The starting design was a 119-residue nanobody set against a largely helical face of its target, a toxin or one domain of it. All structures and binding effects described here came from computation, and none was measured.

Target sequence: MTESTIHIENGWALYAHPLFIARLEEITVAVERAMANDPEGFHHHPVYKLFDAVSANILINVPSDPGHTCYRQGNTLGRDFKHWFRVKKQGIPPRYRLFFQFRSEAPKTIIYAWLNDEKTLRKDGDKNDVYAVFTAMLLNGKMPNSYTDLIAACGVLEYGSSTTGTEEE

Starting nanobody: QVQLVESGGGLVQAGGSLRLSCTASGRTAFGFFDAWFRQAPGKEREFLATVSWFRFRKYYMDSVKGRFTISRDKGKNTVYLQMDSLKPEDTAVYYCTAHFSSFSSFPYWGQGTQVTVSS

The two are predicted to dock like this:
């Protein structure tokens, strides 16, 4: 019945966890407000730059090679969580991290899980550090850890309206 | 390297309709947000509407909500502004803008297209 269009970039099907979607919605709304409040200078606002960098990484950079060494976090989340990858830098402001998993087997799939906020910035030794917060989510089940459980909790990352062709020509 | 070209402006009577188009030359141009602004003589530039790549979420200022519709095609290089129930107050030069990933910290602006609404 539902004809959701799976969004595919560079052969990768893109999915997102509700926590990531909520962050993307917050950022999008903040950009809209910046445009409304500052028509001449919105492009200098940090949130505009954040939206741009997040969009570029999830639609272009990660799908070009999600297994690239620059996405490996090593043991920062802990030995049991090496299958989690993250974007840092790559236009994203310092102290922000965007976590994802991917599976290269058919279907090739990327799942974007969470982008931290100003309350959870990277700060070594802090209990609100982005890695400490994400690890806590994995341990308490707020973020599913296994690929199978994660994809079951996620929806398609919706580029555009998902309606075939006729609405946005 | 990239140029935006607005078209579709003109003279129309109050109550009428116009459809503006904005096409990115150099085609690699694709905005994560595309937007329409306008500027009447002697006034500051006014934001009107935007559409994002994400769910094609649209946002409208109250002055045009219900009368104007922003959209873009799935080919990624044209954005539209459908303007209905036009009023003399809508007389202005209309500008589109697009923001492009990673190569530019600044939006690109088009040259503008004149819309004149007669009473």
């Amino acid at each position: 019945m539902t004809e959701s269009t799976i969004h595919i970039e560079n052969g990768w099907a893109l999915y997102a966890h509700p926590l990531f979607i909520a962050r993307l919605e917050e950022i999008t709304v903040a950009v809209e407000r910046a445009m409304a409040n500052d028509p001449e200078g919105f492009h200098h606002h940090p949130v505009y730059k954040l939206f741009d960098a997040v969009s570029a990484n999830i639609l272009i950079n990660v799908p070009s090679d999600p297994g690239h060494t620059c996405y490996r976090q090593g043991n920062t989340l802990g030995r049991d969580f090496k299958h989690w990858f993250r974007v840092k830098k790559q236009g994203i402001p310092p102290r922000y991290r965007l976590f994802f998993q991917f599976r290269s087997e058919a279907p090739k799939t990327i799942i974007y899980a969470w982008l931290n906020d100003e309350k959870t910035l990277r700060k070594d030794g802090d209990k609100n550090d982005v890695y400490a917060v994400f690890t806590a989510m994995l341990l308490n089940g707020k973020m599913p850890n296994s690929y199978t459980d994660l994809i079951a909790a996620c929806g398609v990352l919706e580029y555009g309206s998902s309606t075939t062709g006729t609405e946005e020509e | 390297q990239v140029q935006l070209v607005e078209s579709g402006g003109g003279l129309v009577q109050a109550g009428g309709s116009l459809r503006l188009s904005c096409t990115a030359s150099g085609r690699t141009a694709f905005g994560f947000f595309d937007a329409w602004f306008r500027q009447a003589p002697g006034k500051e530039r006014e934001f009107l509407a935007t559409v994002s790549w994400f769910r094609f979420r649209k946002y409208y200022m109250d002055s045009v909500k219900g009368r104007f519709t922003i959209s873009r095609d799935k080919g990624k290089n044209t954005v539209y502004l459908q303007m209905d129930s036009l009023k003399p107050e809508d007389t202005a030069v209309y500008y589109c803008t697009a923001h492009f990933s990673s190569f530019s910290s600044f939006p690109y602006w088009g040259q503008g297209t004149q819309v004149t609404v007669s009473s």

Residues were numbered sequentially along each chain, without an antibody scheme. The binder's Phe32 and Phe33 in CDR1 and Trp53 and Phe54 in CDR2 covered a hydrophobic stretch including target Leu24, Val31, Phe51 and Leu59. Binder Arg55 formed salt bridges with target Glu25 and Glu158, as binder Arg57 did with target Glu32. The framework lay against the target around Met35 and Glu40, and CDR3 reached its His43, Tyr48 and Asp52. Each mutant was compared with the best design so far, the parent sequence.

S52R+F54L was predicted to make the binder less sticky toward the target. In CDR2, Arg52 gained a salt bridge to target Glu32, but Leu54 kept only Ile21 of the target patch that phenylalanine had covered, losing Leu24 and Glu25. The pose shifted, and the new charge pair apparently did not compensate. Neither substitution was kept.

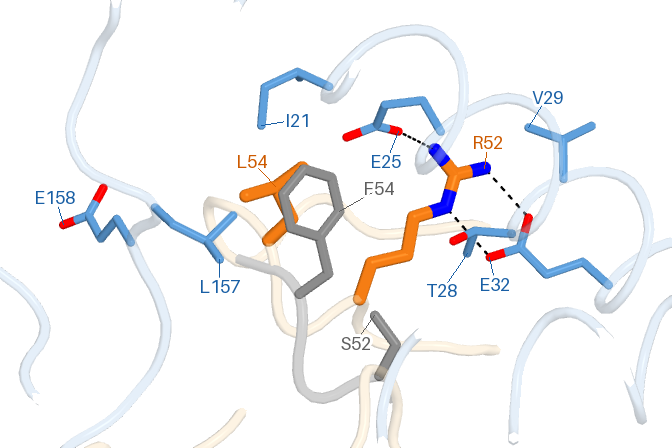
S52R+F54L near target Ile21, Glu25 and Glu32, with old side chains in gray, new ones in orange and target residues in blue. Each close-up shows one of several predicted models, with close polar atoms joined by dashes; the text counts only contacts that most of the models share.

With F103G, computed recognition of the target continued about unaltered. Neither residue made a lasting target contact at this CDR3 position, which probably explained why the ring was dispensable. The parent sequence was retained.

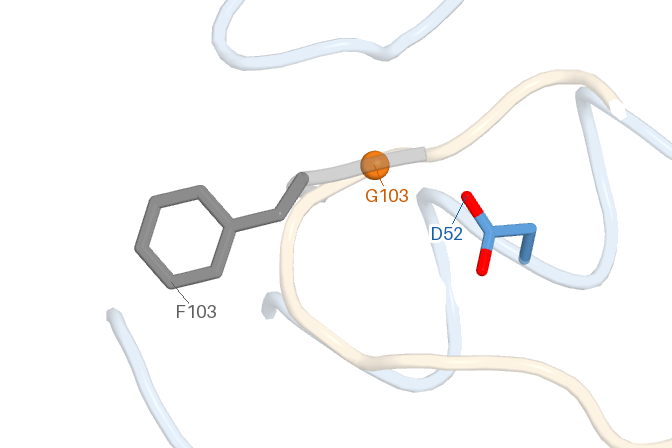
F103G with target Asp52.

S52R+R55L gave the target a looser predicted partner. Arg52 paired with target Glu25 and Glu32 in a shifted pose, while Leu55 gave up the salt bridges to target Glu25 and Glu158 and a backbone hydrogen bond to the latter. Moving the positive charge along CDR2 seemed a poor trade, although bulk at position 52 could also have contributed. The mutant was dropped.

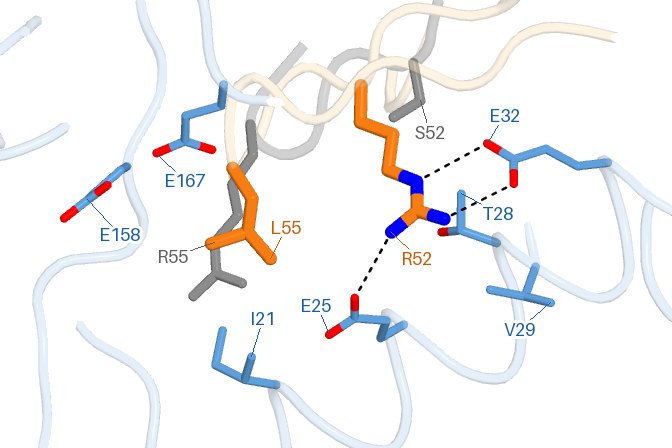
S52R+R55L near target Glu25, Glu32 and Glu158.

F32T+P107E rendered the binder stickier in the prediction. Phe32 had spread along the target helix from Phe51 to Leu59, including the charged Asp52. The smaller Thr32 stayed against target Phe51 and hydrogen-bonded to target Tyr48, plausibly a better match for a partly polar surface. In CDR3, Glu107 only grazed target His43, where proline had rested. Neither substitution could be credited alone, and together they became the parent sequence.

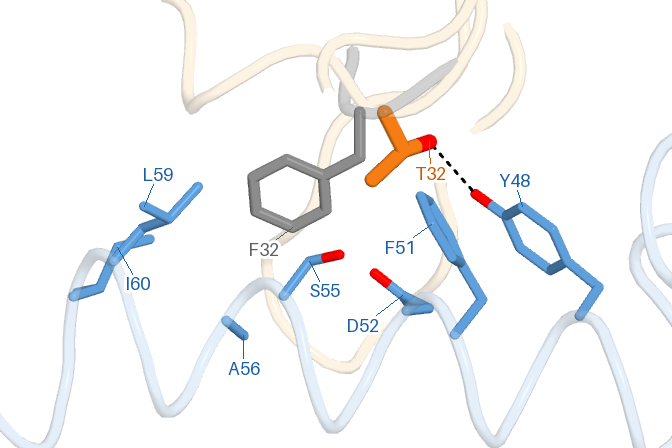
F32T among target Tyr48, Phe51, Asp52 and Leu59.

With F56L+E107D, predicted recognition deteriorated sharply. In CDR2, Leu56 held target Gly160 but lost the aromatic contact with Tyr159 beside it, and the shorter Asp107 had no stable partner. The binder shifted and its Thr32 lost the hydrogen bond to target Tyr48, suggesting a disturbance beyond the two sites. Both substitutions were discarded.

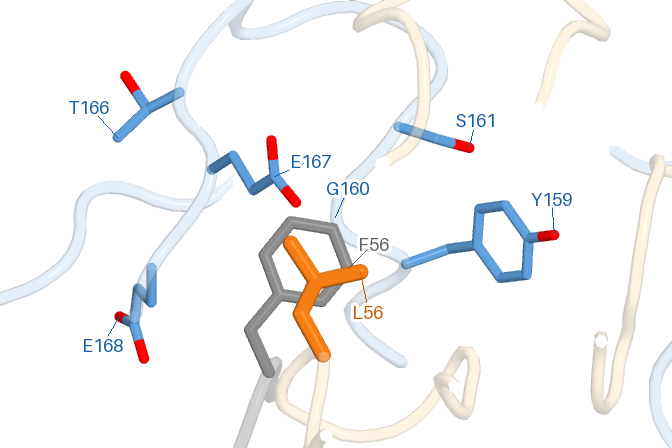
F56L beside target Tyr159 and Gly160.

F30N+W53T left the target with an essentially unchanged partner in the model. Asn30 in CDR1 exchanged contacts with target Leu59 and Tyr159 for a hydrogen bond to its Glu9 and contact with its Ile60. Thr53 surrendered tryptophan's broad hydrophobic footprint and hydrogen-bonded to the backbone of target Gly160. New contacts in the shifted pose may have offset the losses. The parent sequence stayed.

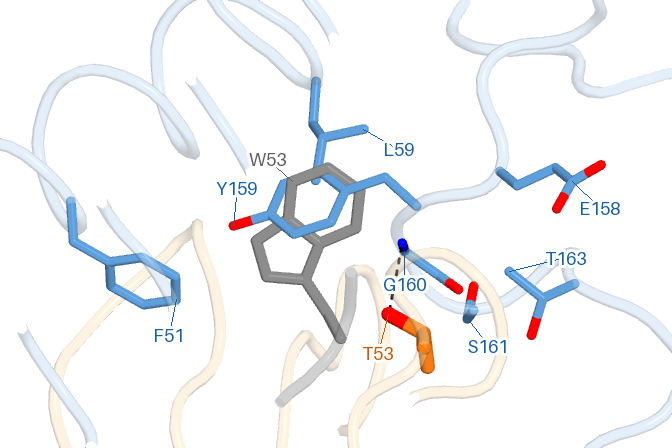
W53T near target Phe51, Leu59, Gly160 and Ser161.

F54Q+R57K was computed to make the binder far less sticky. Polar Gln54 retained only target Ile21. Lys57 preserved the positive charge, yet lost arginine's salt bridge to target Glu32 and its contact with target Thr28. The pose moved, possibly because two CDR2 anchors had weakened at once, and the mutant was set aside.

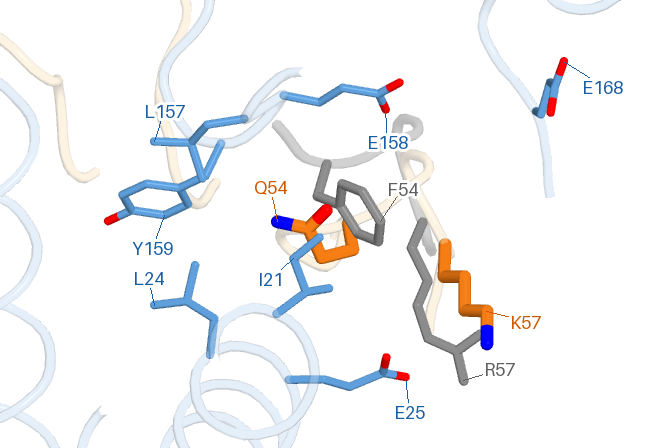
F54Q+R57K near target Ile21, Leu24 and Glu25, with the old binder laid onto the new pose.

With Y59S, modelled recognition deteriorated. The CDR2 tyrosine had spanned target Glu32 and Ala36, a helical turn apart, whereas serine reached only Glu32. The hydrogen bond from binder Thr32 to target Tyr48 also disappeared. This single substitution suggested that the ring's reach was useful, and Tyr59 was kept.

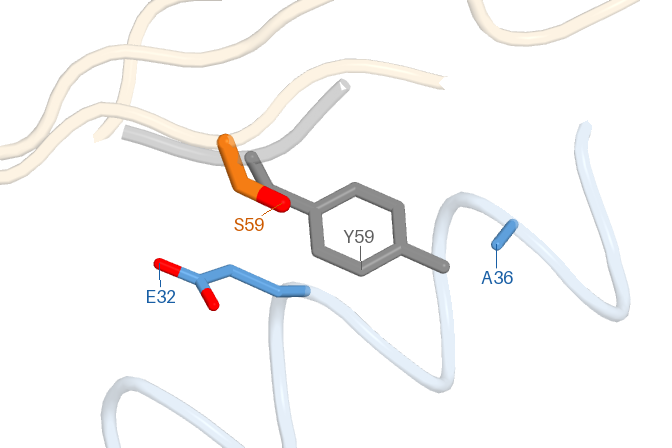
Y59S beside target Glu32 and Ala36.

F54Q+F56W was predicted to give the target a much looser partner. Gln54 lay against target Leu24 and Tyr159, having left Ile21 and Glu25, while Trp56 met target Glu167 in place of Tyr159 and Gly160. The pose changed, and the parent sequence stood. Every mutant replacing Phe54 had fared worse, hinting that its ring mattered, though each carried a second substitution.

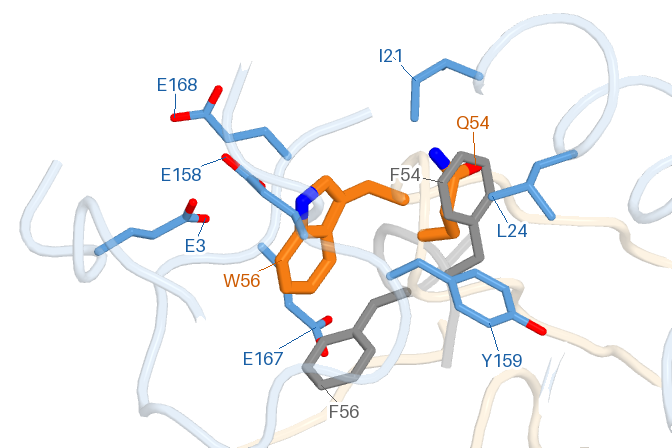
F54Q+F56W near target Ile21, Leu24, Tyr159 and Glu167.

S52L+R55V rendered the modelled binder far less sticky. In a rearranged pose, Leu52 found target Val31, Met35 and Phe42, and Val55 found target Thr28, Phe51 and Tyr159. These largely nonpolar contacts apparently could not replace arginine's salt bridges to target Glu25 and Glu158, which may have helped position CDR2. The pair was not carried forward.

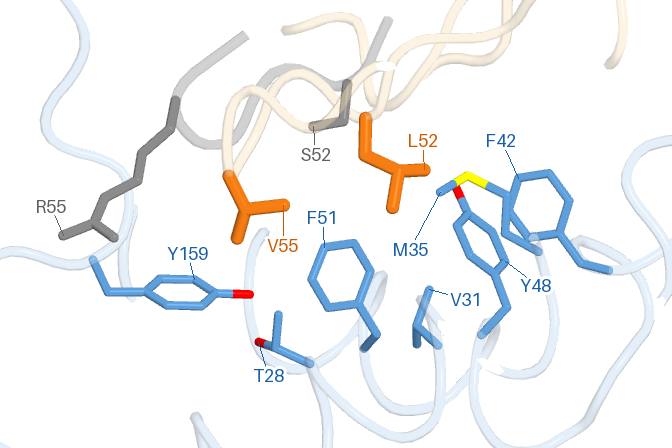
S52L+R55V among target Val31, Met35, Phe51 and Tyr159, with the old binder laid onto the new pose.

With K58H+S105L, computed recognition fell steeply. His58 in CDR2 brushed target Glu32 just as lysine had, and Leu105 in CDR3 gained only a glancing contact with target Lys49. The contacts did not explain so large a loss. The parent sequence was unchanged.

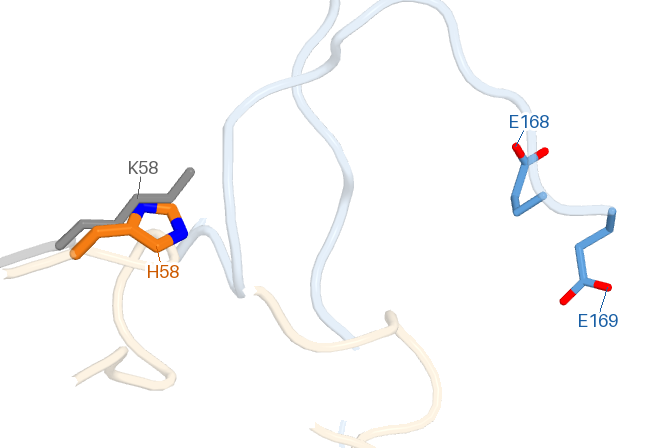
K58H with target Glu168 and Glu169.

F30H gave the target a tighter predicted partner. Phenylalanine had sat against target Leu59 and Tyr159; histidine kept Leu59 and added a hydrogen bond to target Glu9. A polar ring seemed to suit this border between hydrophobic and acidic surface. Nearby, binder Gly31 gained a backbone hydrogen bond to target Tyr159, while binder Trp53 left target Leu24 and Phe51 and settled against Gly160. This mutant became the parent sequence.

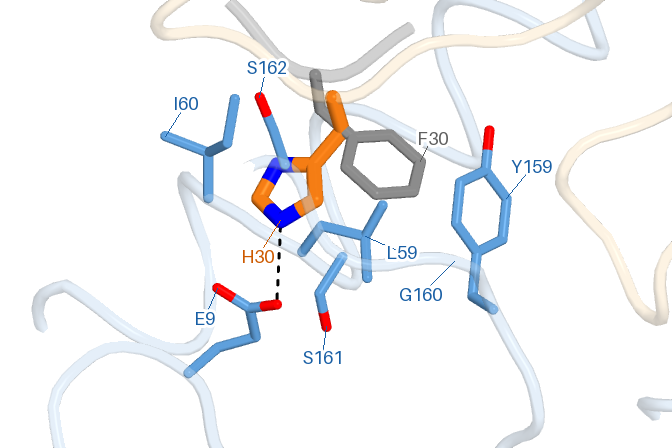
F30H near target Glu9, Leu59 and Tyr159.

G31I+S101A was predicted to make the binder less sticky. Ile31 in CDR1 preserved the backbone bond to target Tyr159, but Ala101 in CDR3 lost serine's hydrogen bonds to target Asp52 and Ala56. The pose shifted, and binder Thr32 parted from target Tyr48. Either the added bulk or the missing hydroxyl could have contributed, and neither substitution was adopted.

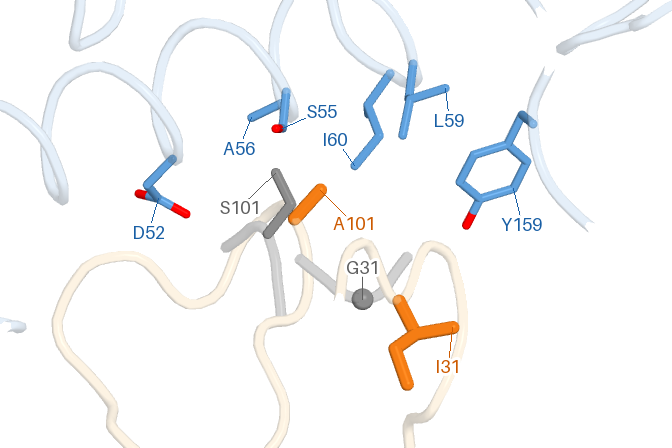
G31I+S101A near target Asp52, Ala56 and Tyr159.

With F106L, modelled recognition remained about the same. Neither side chain held a persistent target contact at this CDR3 position, so there was probably little to lose or gain. Phe106 stayed.

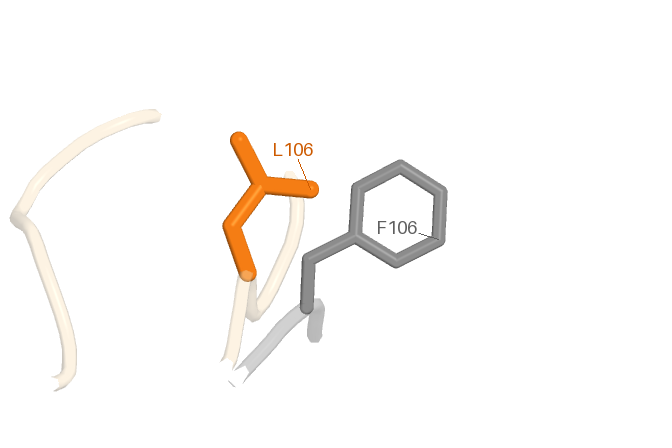
F106L, with no target residue close enough to be drawn.

S101A+F103G offered the target a partner predicted to be about as tight as before. Ala101 again lost serine's hydrogen bonds, and Gly103 gave up a backbone bond to target Asp52 and the contacts Phe103 now made with target Ala53, Ala56 and Gly91. The contacts did not account for this tolerance. The result pointed toward G31I as the earlier liability, without isolating it. The parent sequence was retained.

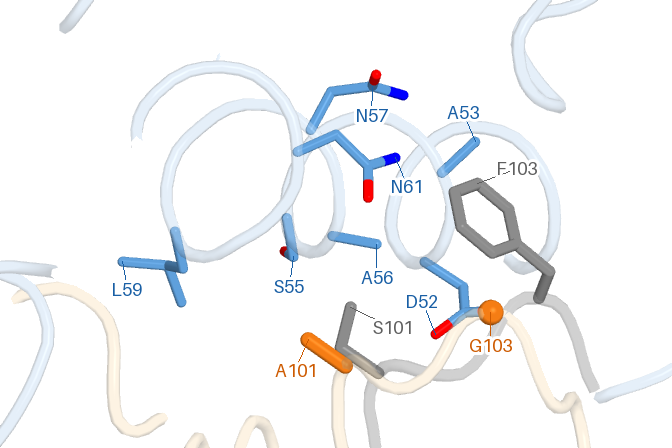
S101A+F103G beside target Asp52, Ala53 and Ala56.

The best design overall carried F30H+F32T+P107E. It was predicted to bind better than the starting nanobody, and its interface was modelled with confidence.

Final nanobody: QVQLVESGGGLVQAGGSLRLSCTASGRTAHGTFDAWFRQAPGKEREFLATVSWFRFRKYYMDSVKGRFTISRDKGKNTVYLQMDSLKPEDTAVYYCTAHFSSFSSFEYWGQGTQVTVSS

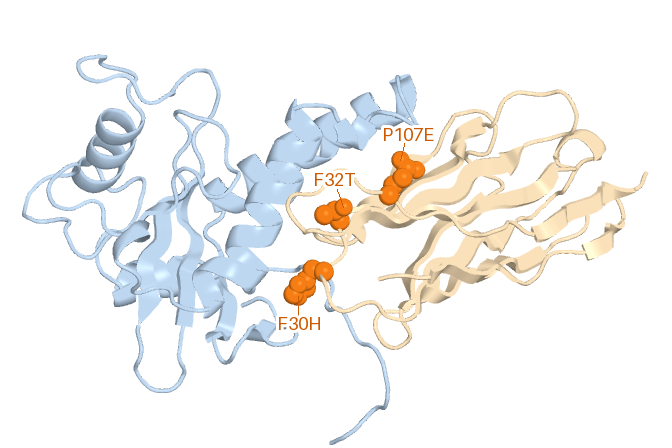
The whole final complex, with the target in pale blue, the binder in pale orange and the side chains of F30H+F32T+P107E as orange spheres.

The predictions favored an aromatic core flanked by polar and charged contacts. Binder Phe33 and Phe54 covered the target's hydrophobic helical face, while binder Phe56 met its Gly160 loop and binder Tyr59 reached its Ala36. Arginines at binder positions 55 and 57, with framework Arg45, matched target Glu25, Glu158, Glu32 and Glu40. In CDR1, the models preferred a hydrogen-bonding ring at position 30, facing target Glu9, and, in combination with binder Glu107, a small hydroxyl side chain at position 32, facing target Tyr48. Binder Trp53, Phe103 and Phe106 appeared replaceable in the settings tried.

The predictions argued against shortening binder Tyr59 to serine. On the weaker evidence of paired substitutions, they also disfavored replacing the binder's Phe54, Phe56, Arg55 or Arg57, adding bulk at its positions 31 or 52, and introducing K58H+S105L.